The target is a HutD-family protein from Acetoanaerobium.

Target sequence: MNYNLKIIHKEEYQTSYWSGGTTTQMLIFPEHSSYAVRNFAFRISSATVDLDKSEFTELKGINRYITPLDNLLRLTHNNKDFIDLQPFEVYNFSGGIPTTSYGKAKDFNLMLSEKASGNLESAKIDKVSTITLFKDTLEVAFENRFEILISPFHDLNIKLEDKDIILSKMDLLLVNANKPNASLDIEINCEEVAEILLCSISTT

Starting minibinder sequence: MEAEVEAEVRRRNEAYGLGLTEEEMKIAVSALMELYDGSPAMLEAILQEQESLDPEGRRRMAREIIKNFNPK

Structure prediction before any mutation:
């Protein structure tokens, strides 16, 4: 398999303070891109929102996925079209649409520019599960493909080919391929029932 | 660089009489660090603009930076 494996530990994340709480940037790609310049292909972050009501920054041209991790999160667009999200329910929306959230919650965000496409999924791991990385086997992947796995609340034991990996809660497992590759099955073990997040991303 | 930005924020808070709390200074540091990572020239321009304002303008600018910073 032509892929690279990396664990980014939560101690490496960059946390910013703002009037509504904190935002922790877990990964931004390319490495030297920035949120302020909007020159990233994708960005993964988690926010702790301490306000009962907050406004999202308008991010034209950015496709967003969001899920709350610990509390119900209510969203509205243009002060209508209310959407209620329970923990680990994933919602996709345009960053360019005015968005207001209600509720104090910790959330998880995937932001995709026009240089990237991707998806955020959640899954429940009950003791042992197999998940498939790089499910799309379309031939042309000269750019980067990423499978990014986070377990917010539980440590995971992961068997990937002949490797045994311990992924601590909130750490990030990054699997990157820059050539066409076959799908990759991984086995996940957890002593407790765990909710996990998987970002599947391709960049150009 | 963050230590330098924090030191400058604290210096300006005192020297300009901005009246920022510790929490507000943390937000200002976060906002300025975001600008530096993206555009060091823009950070320099913003700091020079604040210096050029009268005392009430300096306080207003600091409050607007803190109010408008939202990396979410």
């Amino acid at each position: 398999m032509n892929y690279n494996l990396k664990i980014i530990h939560k101690e490496e994340y960059q946390t910013s303070y703002w009037s509504g709480g904190t935002t922790t940037q877990m990964l931004i790609f390319p490495e030297h891109s920035s949120y302020a310049v909007r020159n990233f292909a994708f960005r993964i972050s988690s926010a702790t929102v301490d306000l009962d009501k907050s406004e999202f920054t308008e991010l034209k041209g950015i496709n967003r996925y969001i899920t709350p991790l610990d509390n119900l999160l209510r969203l509205t667009h243009n002060n209508k079209d209310f959407i209620d999200l329970q923990p680990f329910e994933v919602y996709n929306f345009s960053g360019g649409i005015p968005t207001t959230s209600y509720g104090k919650a910790k959330d998880f965000n995937l932001m995709l520019s026009e240089k990237a496409s991707g998806n955020l999924e959640s899954a429940k791991i009950d003791k042992v599960s197999t998940i498939t990385l790089f499910k799309d086997t379309l031939e042309v992947a000269f750019e980067n493909r990423f499978e990014i796995l986070i377990s917010p609340f539980h440590d995971l034991n992961i068997k990937l080919e002949d490797k045994d990996i311990i992924l601590s809660k909130m750490d990030l497992l990054l699997v990157n391929a820059n050539k066409p590759n076959a799908s990759l099955d991984i086995e996940i073990n957890c002593e407790e029932v765990a909710e996990i997040l998987l970002c599947s991303i391709s960049t150009t | 660089m963050e230590a330098e930005v924090e030191a400058e924020v604290r210096r300006r808070n005192e020297a300009y009489g901005l009246g920022l709390t510790e929490e507000e200074m943390k937000i200002a540091v976060s906002a300025l660090m975001e600008l530096y990572d993206g555009s060091p020239a823009m950070l320099e321009a913003i700091l020079q603009e604040q210096e050029s304002l009268d005392p009430e303008g300096r306080r207003r600018m600091a409050r607007e930076i803190i109010k408008n910073f939202n990396p979410k």

All structures and effects on binding described here were computational predictions, not measurements.

## Mutant 1: K72W

K72W, at the tip of the binder's C-terminal loop, greatly increased predicted affinity. Lys72 had lain against the target's Trp18, Ala47, Val49 and Phe56, forming a salt bridge with Asp107 but sitting near the like-charged Arg64. Tryptophan kept the nonpolar contacts, reached target Ser54 and Ser101, and hydrogen-bonded to Asp107, while its backbone bonded to Arg64. Fuller occupation of this pocket and relief of charge repulsion may both have helped. The edit was carried forward.

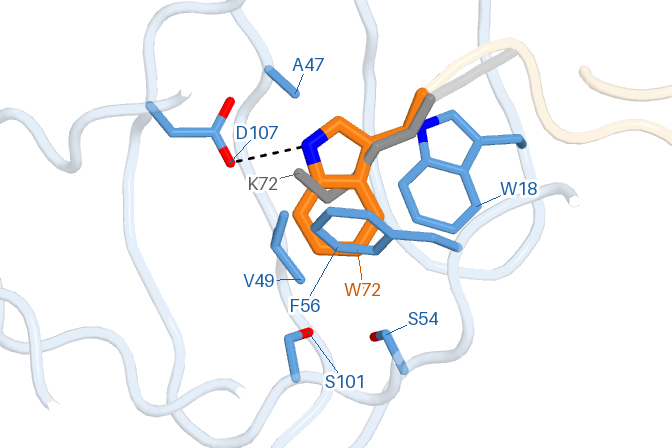
K72W, with the old side chain in gray, the new one in orange, and target residues including Trp18, Phe56 and Asp107 in blue. Throughout, dashed lines are the polar contacts of just the one model drawn; the text counts only contacts that most of the models share.

## Mutant 2: E34W

With E34W, in the binder's second helix, the mutant came out far behind the best design so far in the prediction. Glu34 had rested against target Tyr35 and Ala36 and hydrogen-bonded to their backbone. Tryptophan lost those bonds and touched only Ala36. The binder's Asn70 and Pro71 also lost contact with target Tyr35, and Pro71 with Thr23, suggesting that the bulky ring disturbed the terminal loop. Glu34 stayed.

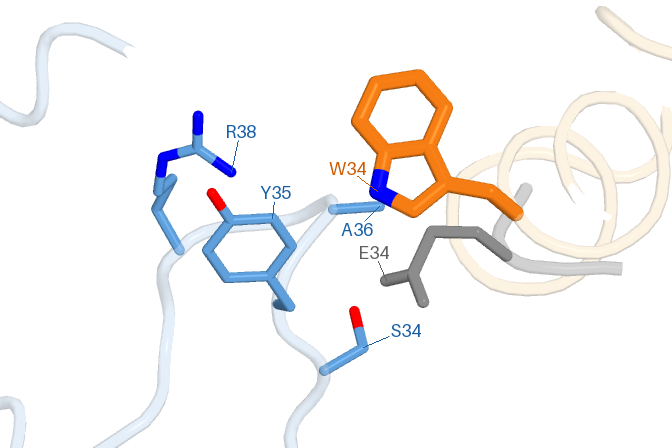
E34W beside target Ser34, Tyr35, Ala36 and Arg38.

## Mutant 3: E34Y

E34Y put a smaller aromatic ring at the same position, and predicted affinity decreased. Tyrosine stayed against target Tyr35 and Ala36, but the backbone hydrogen bonds disappeared, along with the same loop contacts as in E34W. These target residues begin a short helix, where exposed backbone NH groups typically suit a carboxylate. Surface contact apparently could not replace that pairing, and the edit was dropped.

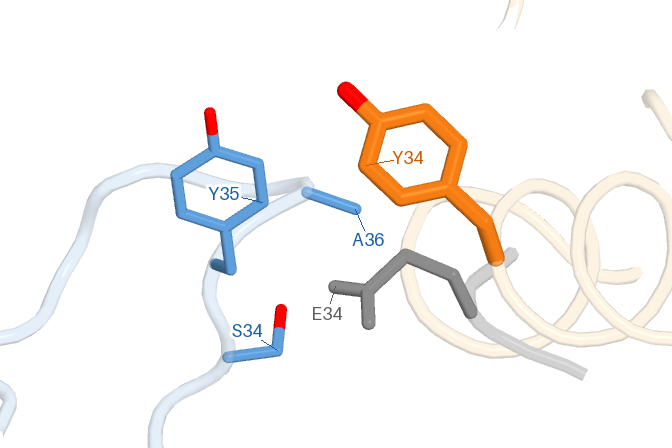
E34Y beside target Ser34, Tyr35 and Ala36.

## Mutant 4: W72R

Back at the binder's C-terminus, W72R came out ahead in the prediction. Arginine preserved tryptophan's contacts with target Trp18, Ala47, Val49 and Phe56, and the backbone bond to Arg64. It also hydrogen-bonded to Ser54 and Ser101 and restored the salt bridge to Asp107. The pocket seemed to suit a long side chain ending in a broad, charged hydrogen-bond donor, so positive charge alone had probably not been lysine's limitation. Arg72 was carried forward.

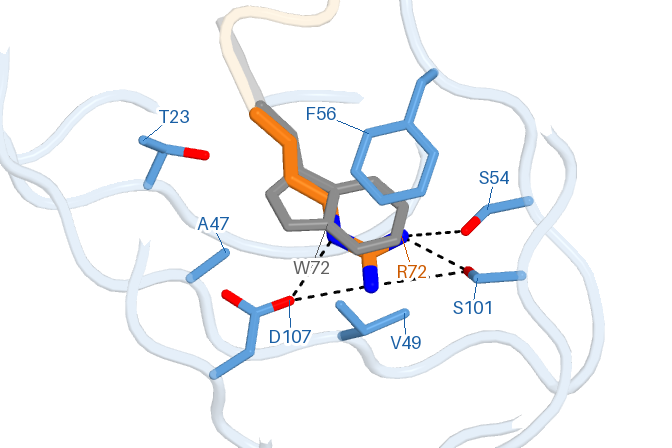
W72R among target Ala47, Val49, Ser54, Phe56, Ser101 and Asp107.

## Mutant 5: E23R

E23R, early in the binder's second helix, left predicted affinity about the same. Glu23 had no lasting contact with the target, whereas arginine hydrogen-bonded to the backbone of target Trp18 and Gly21. Meanwhile, binder Ile27 lost contact with target Ser19. The changes may have offset each other, or bonds from a flexible side chain at the rim may have been worth little. Glu23 was retained.

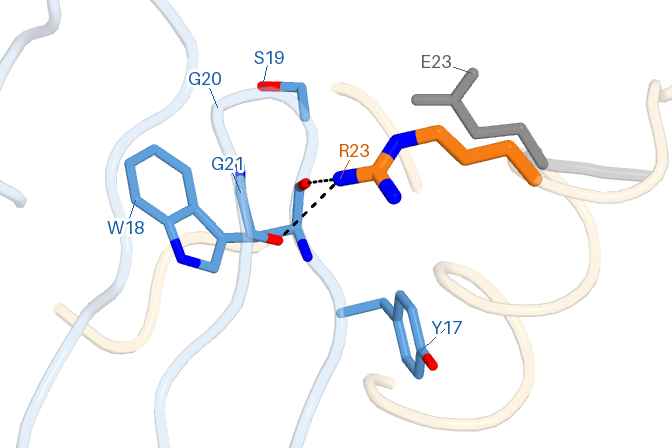
E23R next to the target segment from Tyr17 to Gly21.

## Mutant 6: G38A

G38A added a methyl group to the binder's second helix, and predicted affinity decreased sharply. Gly38 had only grazed target Ser34 and Val37, and alanine similarly brushed Ala36 and Val37. Binder Phe69 gained contact with target Tyr17 and Trp18, but target Tyr35 lost its hydrogen bond to binder Glu34 and its contact with Pro71. Glycine may have allowed a close approach or backbone shape that supported those interactions, and it was kept.

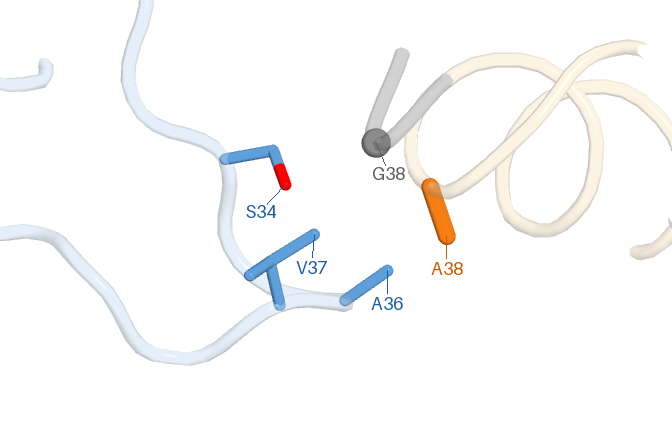
G38A opposite target Ser34, Ala36 and Val37.

## Mutant 7: P71L

The mutant carrying P71L, in the binder's terminal loop, came out behind in the prediction. Like proline, leucine touched target Trp18, Thr23 and Tyr35, but its backbone no longer bonded to Arg43. Binder Glu34 also lost its hydrogen bonds, and Ile27 its contact with target Ser19, although Phe69 gained contacts from target Tyr17 to Ser19. Proline's rigid ring probably held the loop in a useful shape. The edit was not kept.

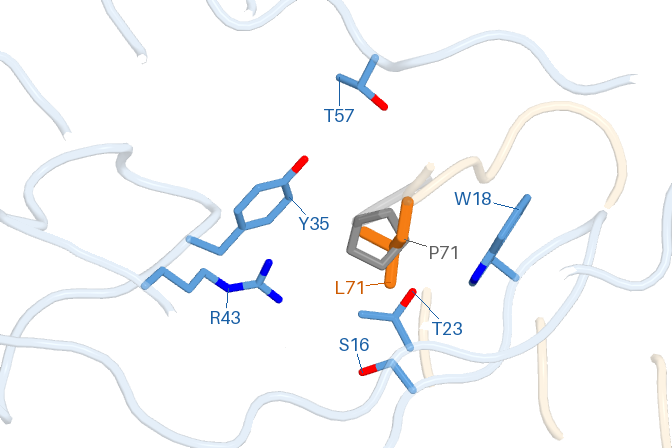
P71L with target Trp18, Thr23, Tyr35 and Arg43.

## Mutant 8: D37R

D37R reversed a charge on the binder's second helix, and predicted affinity increased. Asp37 had only skimmed target Gln14 and Ser34. Arginine lay against Gln14 and hydrogen-bonded to it, with no contacts lost elsewhere. Its greater reach and donor groups likely explained the gain, since no salt bridge appeared. This became the best design so far.

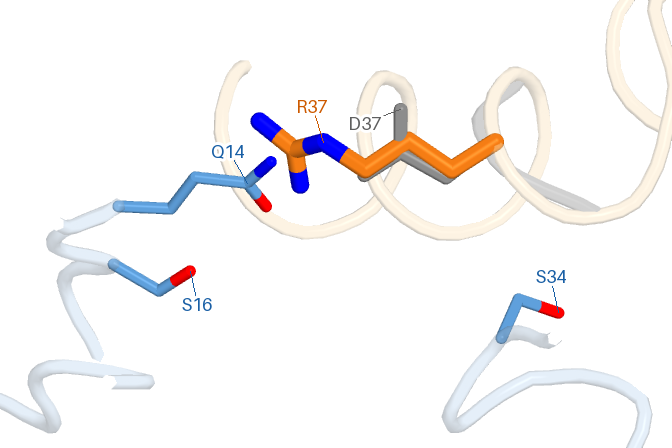
D37R near target Gln14, Ser16 and Ser34.

## Mutant 9: R37T

Shortening that side chain with R37T decreased predicted affinity. Threonine settled against target Ser34 and gave up the interaction with Gln14. Like aspartate, it seemed too short to engage Gln14 properly, which supported the value of reach at this position. Arg37 stayed.

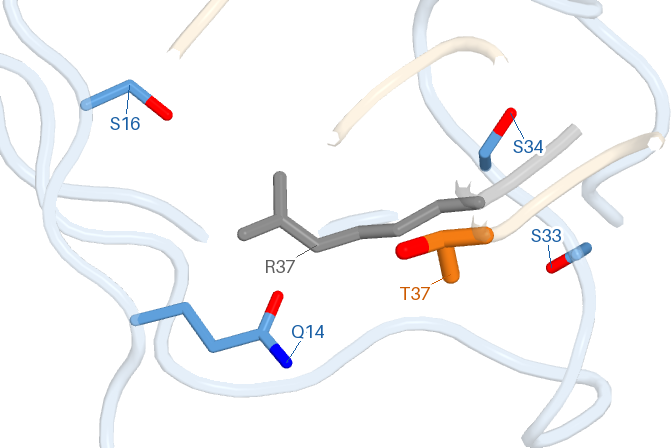
R37T near target Gln14, Ser16, Ser33 and Ser34.

## Mutant 10: E34D

E34D came out roughly level with the best design so far in the prediction. Aspartate kept glutamate's contacts with target Tyr35 and Ala36, including the bonds to their backbone, and its own backbone added a bond to target Ser34. Set beside the aromatic mutants, this suggested that the carboxylate mattered more than its exact reach. Glu34 remained in place.

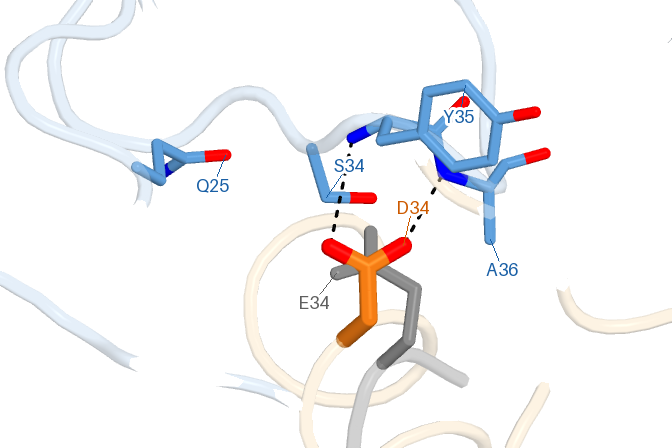
E34D with target Gln25, Ser34, Tyr35 and Ala36.

## Mutant 11: N70W

N70W, in the binder's terminal loop, decreased predicted affinity. Asn70 had touched target Trp18 and hydrogen-bonded to the backbone of Glu55, while its own backbone bonded to Tyr35 and Thr57. Tryptophan kept all but the Tyr35 bond and reached target Leu51. However, binder Pro71 lost its bond to target Arg43 and its contact with Thr23, and binder Arg72 parted from target Ala47. The large ring apparently fitted at its neighbors' expense and was not kept.

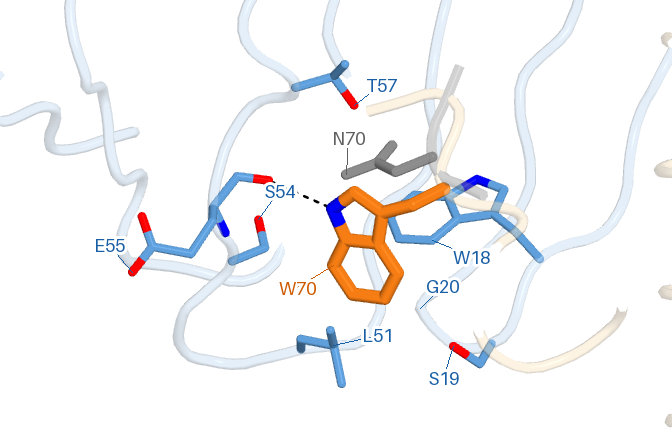
N70W among target Trp18, Leu51, Glu55 and Thr57.

## Mutant 12: N70L

With N70L, a nonpolar edit closer to asparagine in size, the mutant came out behind in the prediction. Leucine kept the Trp18, Tyr35 and Thr57 interactions with the target and added Phe56, but could not bond to Glu55. Binder Pro71 traded its backbone bond with target Arg43 for one with Thr23, while binder Arg72 gained backbone bonds to target Thr57 and left Ala47. The loop seemed to adopt a less favorable arrangement despite these new bonds. Asn70 stayed.

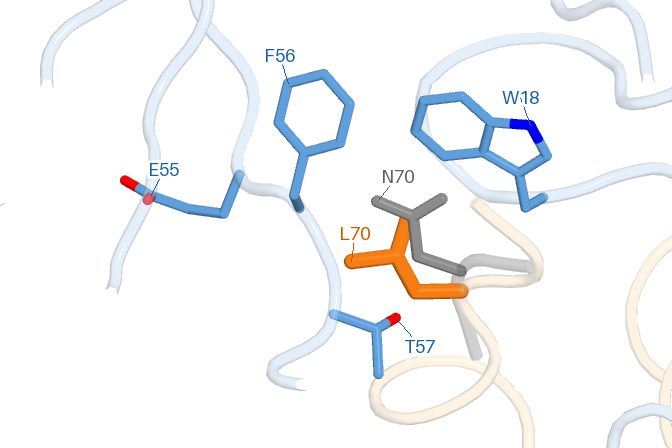
N70L beside target Trp18, Glu55, Phe56 and Thr57.

## Mutant 13: N70M

N70M introduced a more flexible side chain, and predicted affinity decreased greatly. Methionine touched target Trp18 and Glu55 but lost asparagine's hydrogen bond to the latter. Binder Pro71 again bonded to target Thr23 instead of Arg43. Every replacement of Asn70 broke that Arg43 bond, suggesting that asparagine helped position the loop, though the contacts did not explain why methionine cost so much. The edit was dropped.

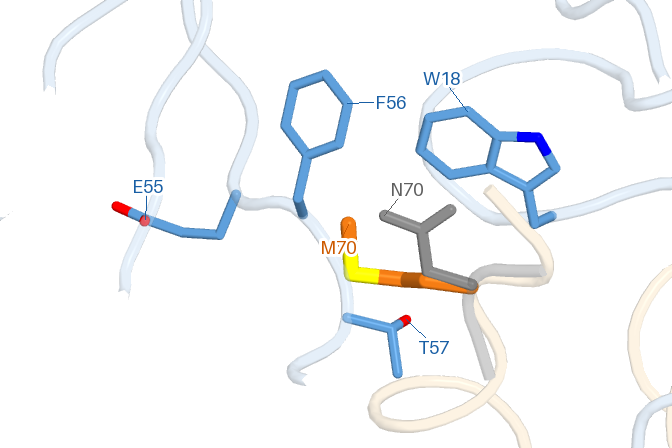
N70M beside target Trp18, Glu55, Phe56 and Thr57.

## Mutant 14: R72T

At the binder's C-terminus, R72T came out far behind in the prediction. Threonine touched only target Trp18. Gone were the salt bridge to Asp107, the hydrogen bonds to Ser54, Ser101 and Arg64, and the contacts with Ala47, Val49 and Phe56. It was presumably too short for a pocket that lysine, tryptophan and arginine had all entered. Arg72 was retained.

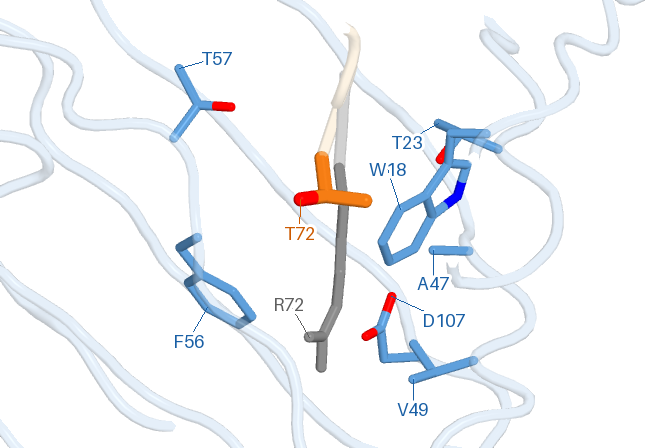
R72T with target Trp18, Ala47, Val49, Phe56 and Asp107.

## Mutant 15: F69Q

F69Q, earlier in the binder's terminal loop, caused a large decrease in predicted affinity. Phe69 had rested against target Ser16, whereas glutamine touched Trp18 and hydrogen-bonded to the backbone of Tyr17. That exchange did not account for the size of the loss. The aromatic ring may have braced the loop against the rest of the binder, and Phe69 was kept.

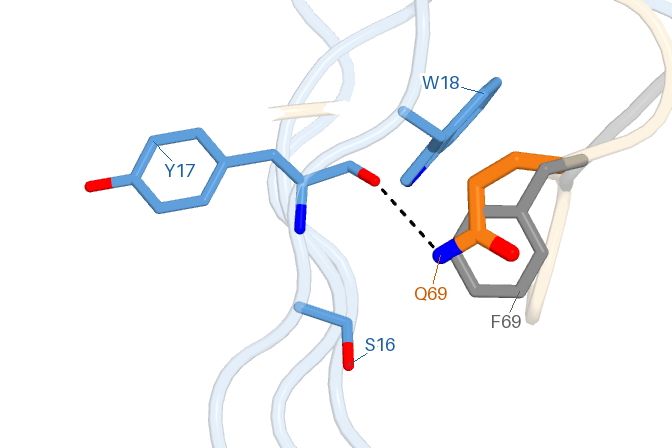
F69Q alongside target Ser16, Tyr17 and Trp18.

## Mutant 16: M42A

After M42A, in the binder's third helix, predicted affinity was essentially unchanged. Met42 had made only glancing contact with target Ala36 and Val37, and alanine made no persistent contact. The position therefore appeared peripheral to the interface. The edit was not carried forward.

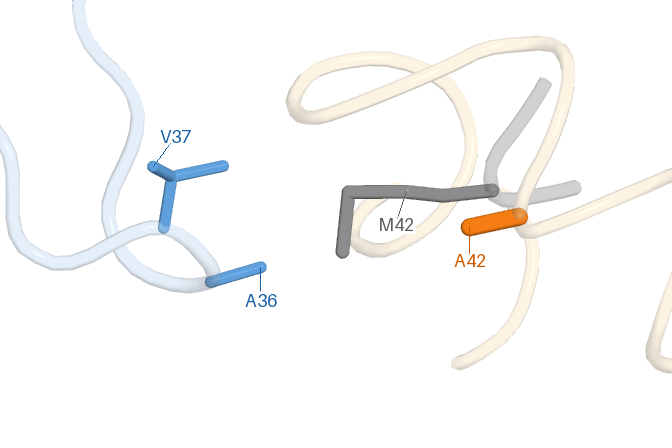
M42A near target Ala36 and Val37.

## The overall best design and what the predictions favored

Mutant 8 was the overall best. It differed from the start by D37R and K72R and came out far ahead of it in the prediction, with a confidently modelled interface.

Final sequence: MEAEVEAEVRRRNEAYGLGLTEEEMKIAVSALMELYRGSPAMLEAILQEQESLDPEGRRRMAREIIKNFNPR

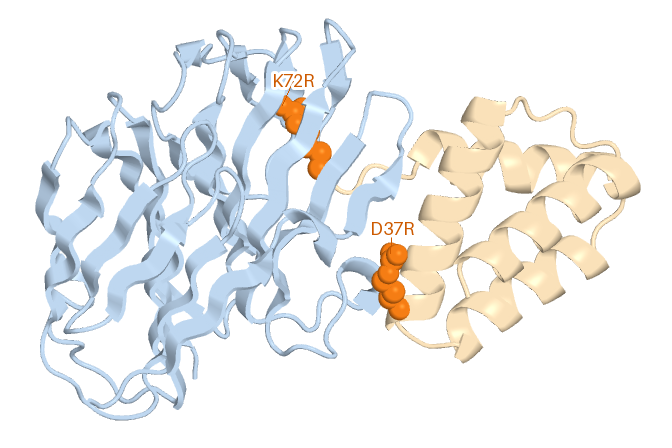
The final complex, with the target in pale blue, the binder in pale orange, and the changed side chains Arg37 and Arg72 as orange spheres.

The binder's terminal loop and second helix carried the interface. In the loop, the predictions favored arginine at position 72, long enough to pass target Val49 and Phe56 and engage Ser54, Ser101 and Asp107. They also favored aromatic Phe69, small polar Asn70 and rigid Pro71, probably for shaping the loop around target Trp18.

On the helix, they favored a carboxylate at 34 for the backbone of target Tyr35 and Ala36, a long hydrogen-bond donor at 37 for target Gln14, and glycine at 38. Binder Lys26, Ile27 and Ser30 lay against target Tyr17 but went untested, while the edits at 23 and 42 made little difference. The predictions argued against aromatic rings at 34, short side chains at 37 or 72, added bulk at 38, hydrophobic replacements at 70, and new contacts gained at the cost of the loop's backbone bond to target Arg43.